Target, proline dipeptidase from Mycoplasmatota (possibly a single domain): MKIYEIKKSKFIGYLLDVESIEDIKNKINKLRTQHKKARHVVYAYQFIDNNNNVRNAYTDDKEPKGVAGIPLMMLLNNKKISNKAIVIIRYFGGVELGKSNLLRAYLHTAKLVLENE

Starting nanobody, numbered sequentially along the chain: QVKLQESGGGLVQPGGSLRLSCASSVPISSFELLGWYRQAPGKQRELVAGINRRGKGFYADSVKGRFTISRDDAKNTVFLQMNSLTTEDTAVYYCNAIALTRRGVEEYWGQGTQVTVSS

This is the structural model for those sequences.
């Protein structure tokens, strides 16, 4: 777990293992329940399932399209990370960040989460 | 200083094609992520396509199957091939580059190139 704060917004990043589609959906739902006051729960994941099929998914979770999900997926793919999910939880701090600042905040949080990878 | 310069925009009829180029003043291998964004009149800027260091392209749903992002590291250039254009593709298109450094995230933008799809 890593935390990044900017302009009163708080970004909490997790790197989770992915064992199956059901497994990652349950883990993400658990995080949503633990963070009910959070405005957004953004994620990207890539893994190889039991049939050797590459499975991936991402979401912006009501953020402006393209500021989080695809950039996170690109980063996972770039580092050849499989069987992991990046999940980033955002608490809105009362100050709008704008799209460029949002993109940078999500990428900074992801960078912190991936430092040991 | 990092400089990104777009070219290839213009006026095109619906169903037509355009190829955008983004030339970088530094090796594009120095960037973790490269991409194209667009901003239409009265709308917010949105991601169109991204390409990572490995050369894998990622696309917004609205352009999948019509647009192709590519990179040529020897020419320090990122391309966006736009096919089957519609009036909804009318926008200013911006090149974007992201470097991840020990100090944080460095983000660079081009000045934009106008694409107009009109009969």
């Amino acid at each position: 777990m890593k935390i990044y704060e900017i302009k009163k917004s708080k970004f909490i990043g997790y790197l989770l293992d992915v064992e199956s589609i059901e497994d990652i959906k349950n883990k993400i739902n658990k995080l949503r329940t633990q963070h009910k006051k959070a405005r957004h729960v953004v994620y990207a994941y890539q893994f190889i399932d039991n049939n050797n099929n590459v499975r991936n998914a991402y979401t912006d979770d009501k953020e402006p399209k393209g500021v989080a999900g695809i950039p996170l997926m690109m980063l996972l793919n770039n580092k050849k990370i499989s069987n992991k999910a990046i999940v980033i939880i955002r608490y809105f701090g009362g100050v709008e960040l704008g799209k460029s600042n949002l993109l940078r905040a999500y990428l900074h949080t992801a960078k912190l989460v991936l430092e040991n990878e | 200083q990092v400089k990104l310069q777009e070219s290839g925009g213009g006026l095109v009829q619906p169903g037509g094609s355009l190829r955008l180029s983004c030339a970088s003043s530094v090796p594009i291998s120095s960037f973790e992520l490269l991409g194209w964004y667009r901003q239409a009149p009265g709308k917010q800027r949105e991601l169109v396509a991204g390409i990572n260091r490995r050369g894998k392209g990622f696309y917004a749903d609205s352009v999948k199957g019509r647009f192709t992002i590519s990179r040529d590291d020897a020419k320090n250039t990122v391309f966006l091939q736009m096919n089957s254009l519609t009036t909804e593709d009318t926008a200013v298109y911006y090149c974007n580059a992201i470097a991840l450094t020990r100090r944080g995230v460095e983000e660079y933008w081009g000045q934009g190139t106008q694409v107009t799809v009109s009969s």

None of these binders was made or assayed, and all structures and binding effects are predictions.

## Round 1

L33Y+I51A+N52K greatly reduced predicted binding. In the baseline, binder Leu33 in CDR1 packed against target Met74 and Leu107. In CDR2, Ile51 only grazed Met74, while Asn52 hydrogen-bonded to the target's Asn77 and Met74 backbone. The larger side chains may have crowded this helix, but the variant could not be placed reliably enough to tell.

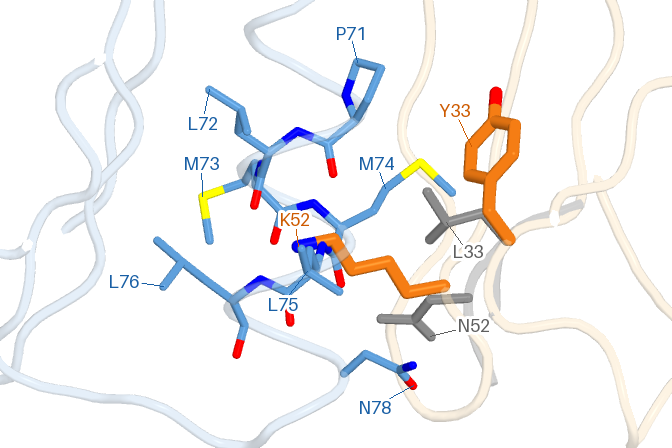
L33Y and N52K overlaid on the earlier pose near target Met74, Leu75 and Asn78, with old side chains gray, new ones orange and target residues blue. In every panel, a dashed line is a polar contact in that particular model; the text follows the consensus of the predictions, so the two can differ.

## Round 2

L33V alone gave a poorer predicted binder. The binder's valine still touched target Met74 but lost Leu107, suggesting that it was too short to bridge these hydrophobic residues.

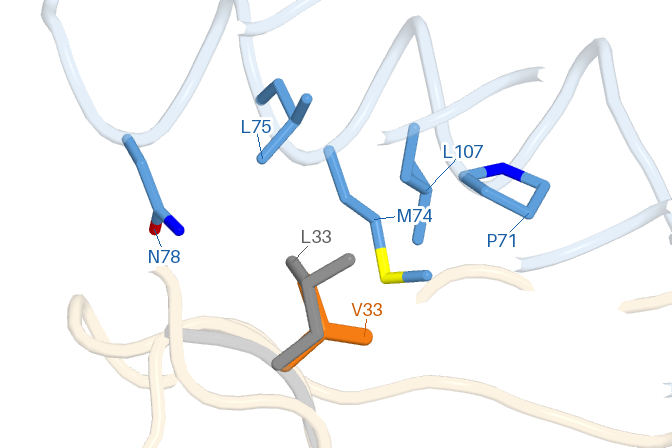
L33V beside target Met74, Leu75 and Leu107.

## Round 3

With G50P+N52Y+Y59S, the nanobody was predicted to bind far worse. These CDR2 mutations removed the hydrogen-bonding amide of binder Asn52 and replaced Gly50 and Tyr59, which lay at the fringe of the contact. Proline also restricts the backbone, but no dependable pose emerged to separate these possible causes.

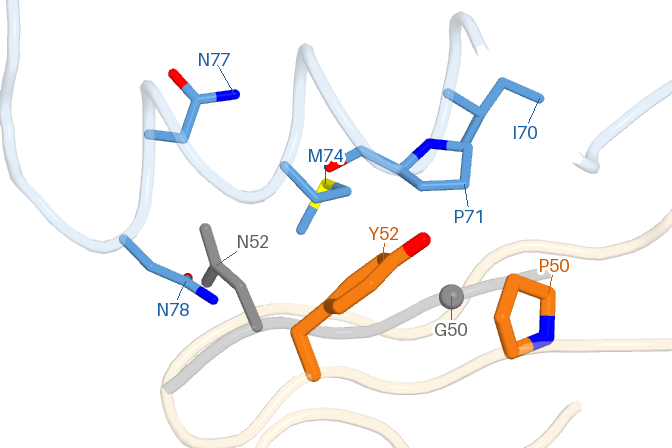
N52Y and G50P near target Ile70, Met74, Asn77 and Asn78.

## Round 4

Predicted binding was sharply reduced by L33G+Y59L+E107D. Glycine removed the binder side chain that had packed against target Met74 and Leu107. Aspartate shortened CDR3's Glu107, which had hydrogen-bonded to target Ser100 and formed a salt bridge with Arg104. The variant's placement was too uncertain to read new contacts.

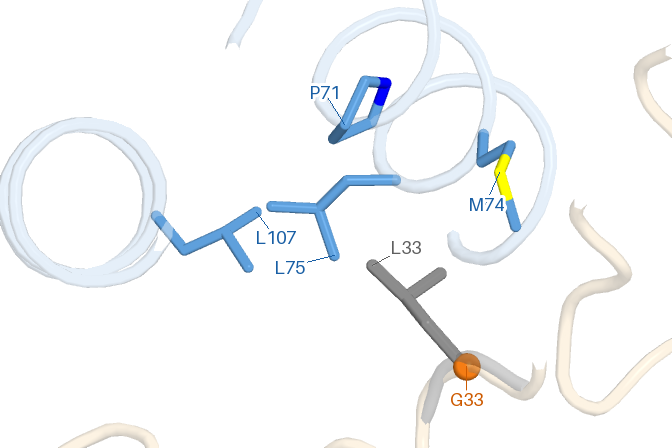
L33G overlaid on the earlier pose, near target Met74 and Leu107.

## Round 5

G50S+F58L+Y59R made a much poorer predicted binder. In CDR2, binder Phe58 had covered target Ile70, Met73, Met74 and Asn77. Leucine kept Ile70 and Met74 and reached the target's Tyr58, but lost the others. The backbones of binder Arg53 and Arg54 also lost their hydrogen bonds to target Asn78. Ser50 and Arg59 offered little contact, and no mutation could be singled out.

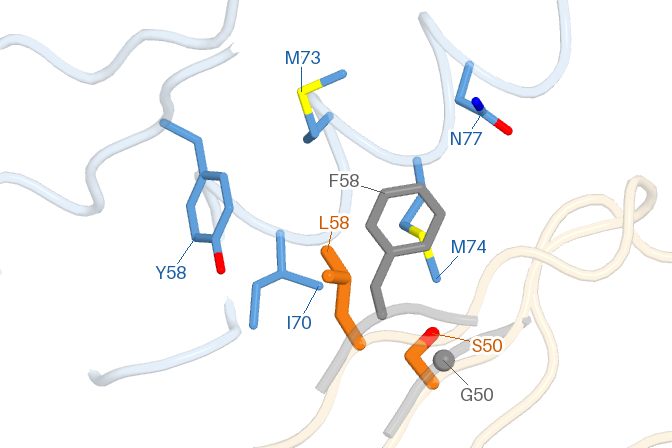
F58L and G50S beside target Tyr58, Ile70, Met73, Met74 and Asn77.

## Round 6

E32Q+L33I+R54Q was predicted to bind much worse. In CDR1, binder Gln32 gave up glutamate's packing on target Leu75, and Ile33 gained Pro71 and Leu75 but lost Leu107. In CDR2, Arg54 had hydrogen-bonded to target Asn77 and Asn78, whereas Gln54 hardly reached them. Binder Asn52 also lost its bond to the Met74 backbone. Removing a positive charge near target Lys80 apparently could not offset these losses.

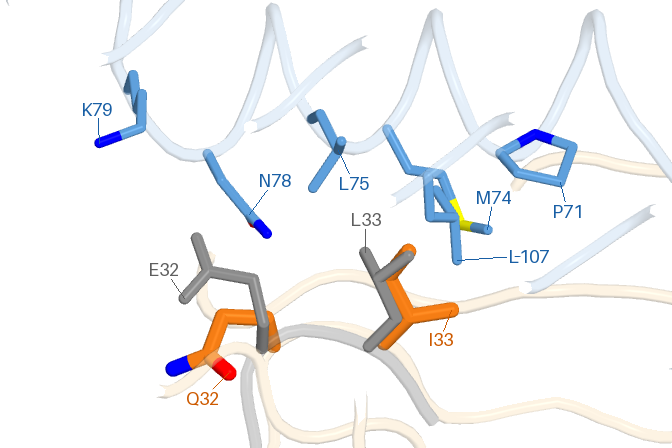
L33I and E32Q near target Pro71, Met74, Leu75, Asn78 and Leu107.

## Round 7

A large reduction in predicted binding followed E32G+I51G+R54N. Binder Glu32 and Arg54 had both hydrogen-bonded to target Asn78. Shortening them may have undone that polar network, and the glycines may have loosened the loops, but there was no trustworthy pose to check.

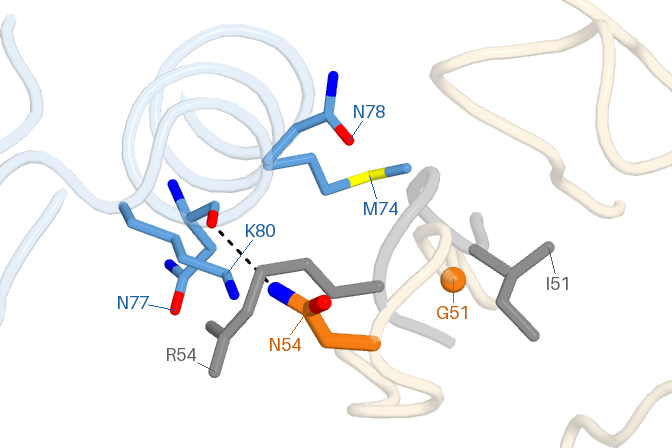
R54N and I51G near target Met74, Asn77, Asn78 and Lys80.

## Round 8

Y59L on its own reduced predicted binding. Binder Tyr59 had only brushed target Tyr58 and Ile70, and leucine still brushed Ile70, so the contacts did not explain the result. An aromatic ring here may help support CDR2.

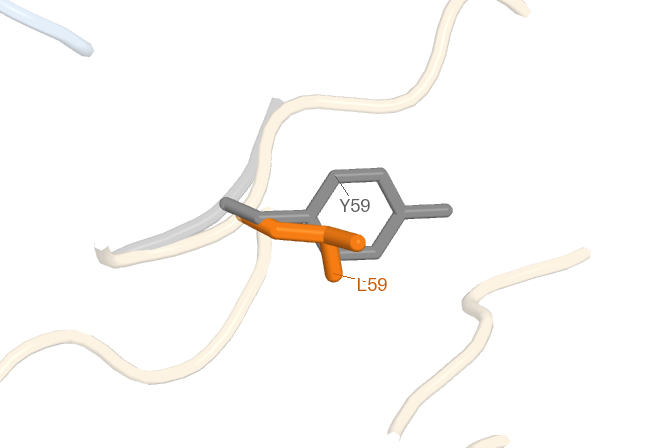
Y59L, with no target residue close enough to be drawn.

## Round 9

R53L left predicted binding essentially unchanged. This CDR2 position hydrogen-bonded to target Asn78 through its backbone, which leucine preserved while adding packing. Binder Asn52 gained a bond to Asn78, but Glu32 and Arg54 lost theirs, perhaps an even trade. The starting design remained the baseline.

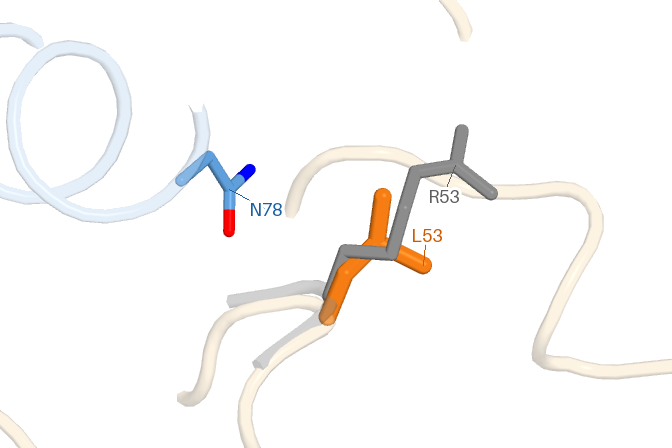
R53L beside target Asn78.

## Round 10

L34S+F58Y+L100F improved predicted binding and became the baseline. Binder Tyr58 kept the packing on target Ile70, Met73 and Met74, though not Asn77. In CDR3, Phe100 met target Leu75 and Lys111 as leucine had, possibly covering them better with its broader ring. Ser34 in CDR1 lost a faint contact with Met74. A hydrogen bond to target Asn78 appeared at binder Asn52 as one disappeared from the Arg54 backbone.

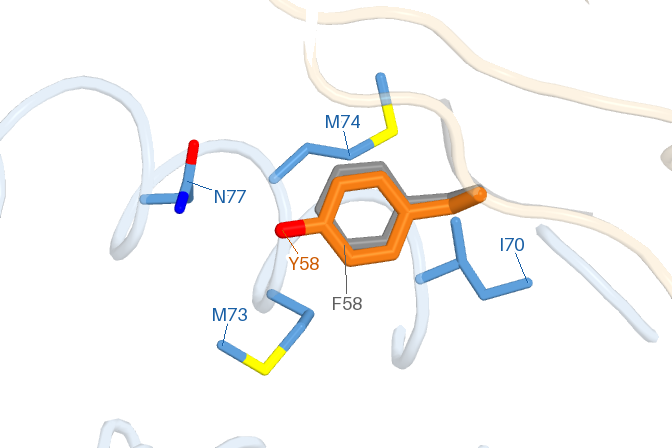
F58Y against target Ile70, Met73, Met74 and Asn77.

## Round 11

Predicted binding was about the same after the reversion S34L. The binder's leucine restored only a glancing contact with target Met74. The previous gain therefore probably came from F58Y, L100F or both. Ser34 stayed in the baseline.

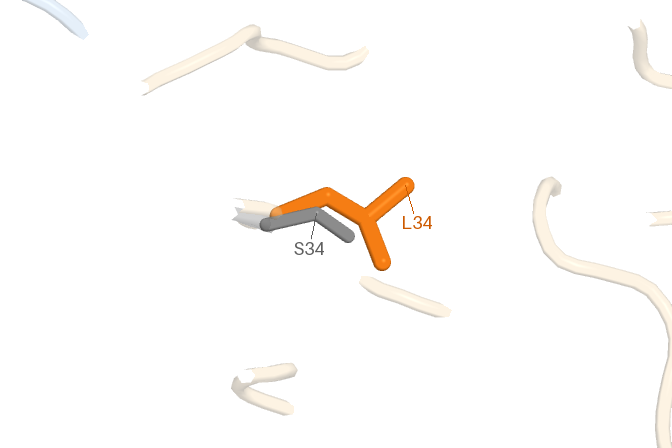
S34L, with no target residue near enough to be shown.

## Round 12

The G55S+Y59F+I98V variant was predicted to bind better, and all three mutations were carried forward. In CDR2, binder Ser55 made no lasting target contact, and Phe59 kept an aromatic ring at the edge of the interface. In CDR3, Val98 packed against target Leu107 just as isoleucine had. Such similar contacts did not account for the gain.

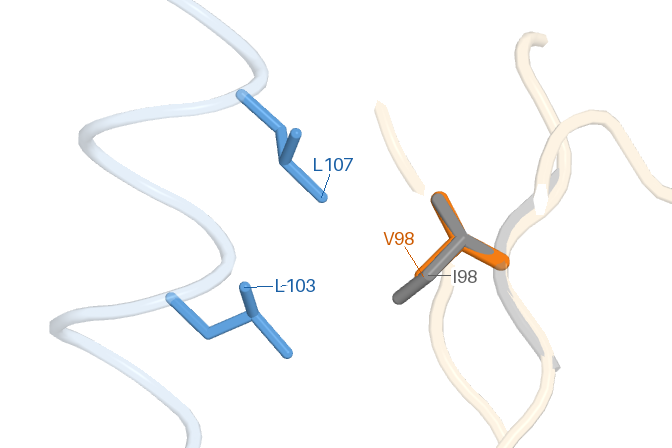
I98V near target Leu103 and Leu107.

## Round 13

T101D made no real difference to predicted binding and was not kept. In CDR3, binder Thr101 had been only loosely in touch with target Lys111. Asp101 formed a backbone hydrogen bond to it but no salt bridge, so the added charge seemed to go unused.

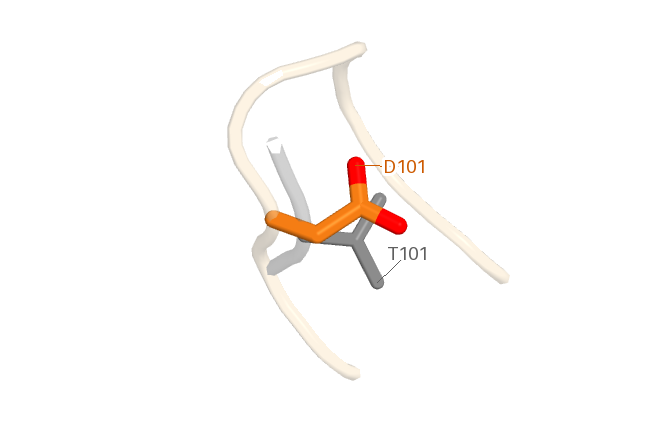
T101D, with no target residue within drawing range.

## Round 14

E107I produced a better predicted binder and joined the baseline. The binder gave up glutamate's salt bridge to target Arg104 and its hydrogen bond to Ser100. Isoleucine instead packed against target Leu103 and Arg104, while framework Trp109 picked up a hydrogen bond to Ser100. Covering nonpolar surface was probably worth more here than the charge pair, which had to compete with water.

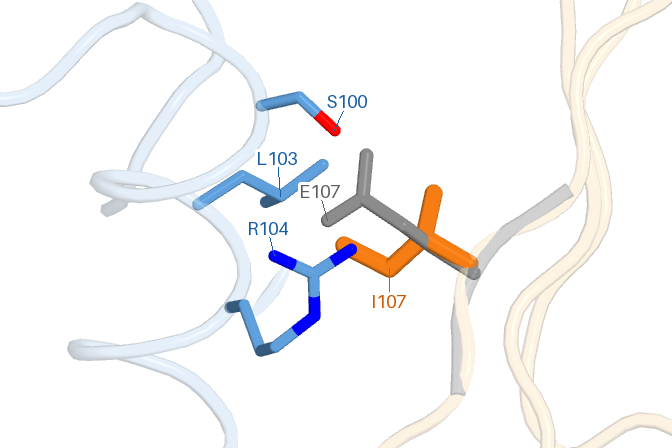
E107I beside target Ser100, Leu103 and Arg104.

## Round 15

G50L+F100K+G104P reduced predicted binding by a wide margin. The pose shifted, with binder Lys100 lying against target Tyr58 instead of Leu75 and Lys111, and CDR3's Pro104 moving to the vicinity of target Val54 and Asn56. Binder Leu50 packed on Met74 and Leu103, but Leu33 lost Leu75 and Leu107. Added bulk, charge repulsion from Lys111 or a stiffer loop could each have contributed.

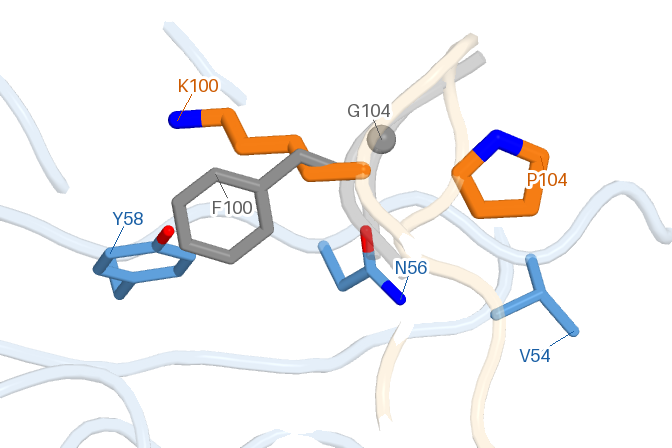
F100K and G104P near target Val54, Asn56 and Tyr58, with the old binder overlaid on the new pose.

## Round 16

The nanobody carrying I51A+N52H+Y58L was a far poorer predicted binder. Its His52 rested against target Asn77 and Asn78 without asparagine's hydrogen bonds to them or to the Met74 backbone. Binder Leu58 lost target Ile70, and Ala51 stayed marginal. A new salt bridge from binder Glu32 to target Lys79 apparently did not compensate for the weakened CDR2 contacts.

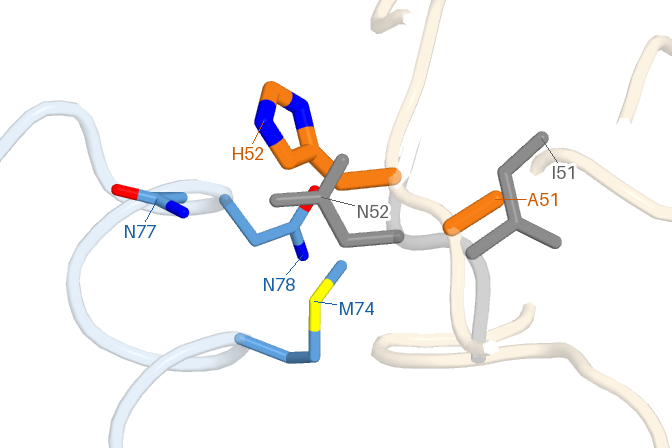
N52H and I51A near target Met74, Asn77 and Asn78.

## Round 17

With G50L alone, predicted binding was reduced. Binder Leu50 packed against target Met74, which glycine had only skimmed, but Leu33 again lost Leu75 and Leu107. A side chain here probably kept the nanobody from seating closely, consistent with the proline and serine variants.

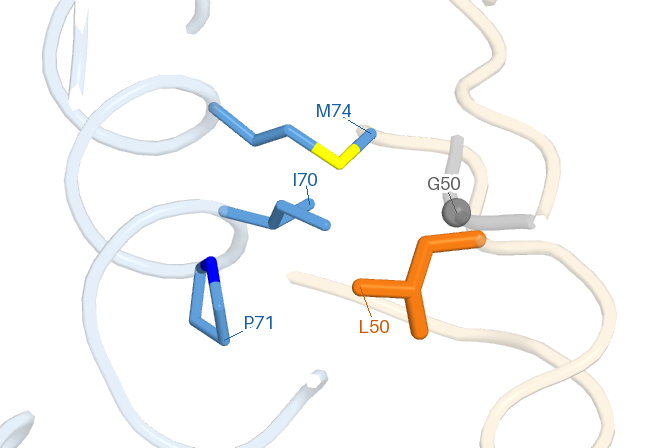
G50L beside target Ile70, Pro71 and Met74.

## What the predictions favor

The best design was the baseline from round 14, carrying L34S+G55S+F58Y+Y59F+I98V+L100F+E107I. It was predicted to bind far better than the start, with a confidently modelled interface.

Final sequence: QVKLQESGGGLVQPGGSLRLSCASSVPISSFELSGWYRQAPGKQRELVAGINRRSKGYFADSVKGRFTISRDDAKNTVFLQMNSLTTEDTAVYYCNAVAFTRRGVEIYWGQGTQVTVSS

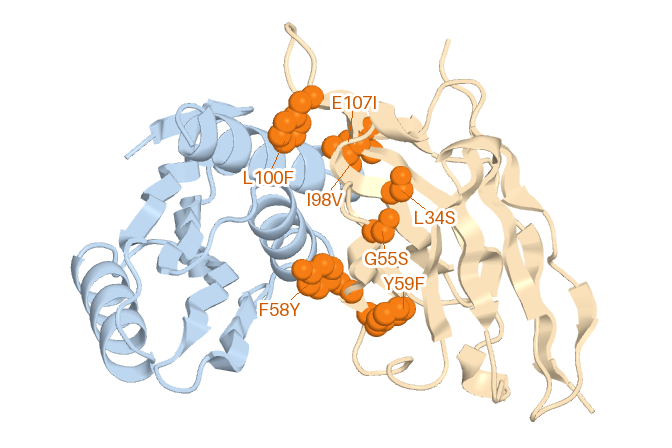
The whole final complex, with the target pale blue, the binder pale orange and side chains that differ from the start as orange spheres.

The predictions favored hydrophobic coverage of the target's helices around Met74 and Leu107. On the binder, that meant leucine at 33 to bridge those residues, an aromatic ring at 58 over Ile70, Met73 and Met74, and phenylalanine at 100 against Leu75 and Lys111. Binder Val98 and Val105 also covered Leu107. At binder position 107, isoleucine against Leu103 and Arg104 was preferred to a salt bridge.

The polar edge at target Asn77 and Asn78 appeared to want hydrogen-bonding partners, supplied by binder Glu32, Asn52 and Arg54. Every variant replacing one of these was predicted to bind much worse, though each also carried other mutations. Binder positions 34, 53 and 101 tolerated the substitutions tried.

The clearest things to avoid on the binder were shortening Leu33, adding bulk at Gly50 and losing the aromatic ring at 59.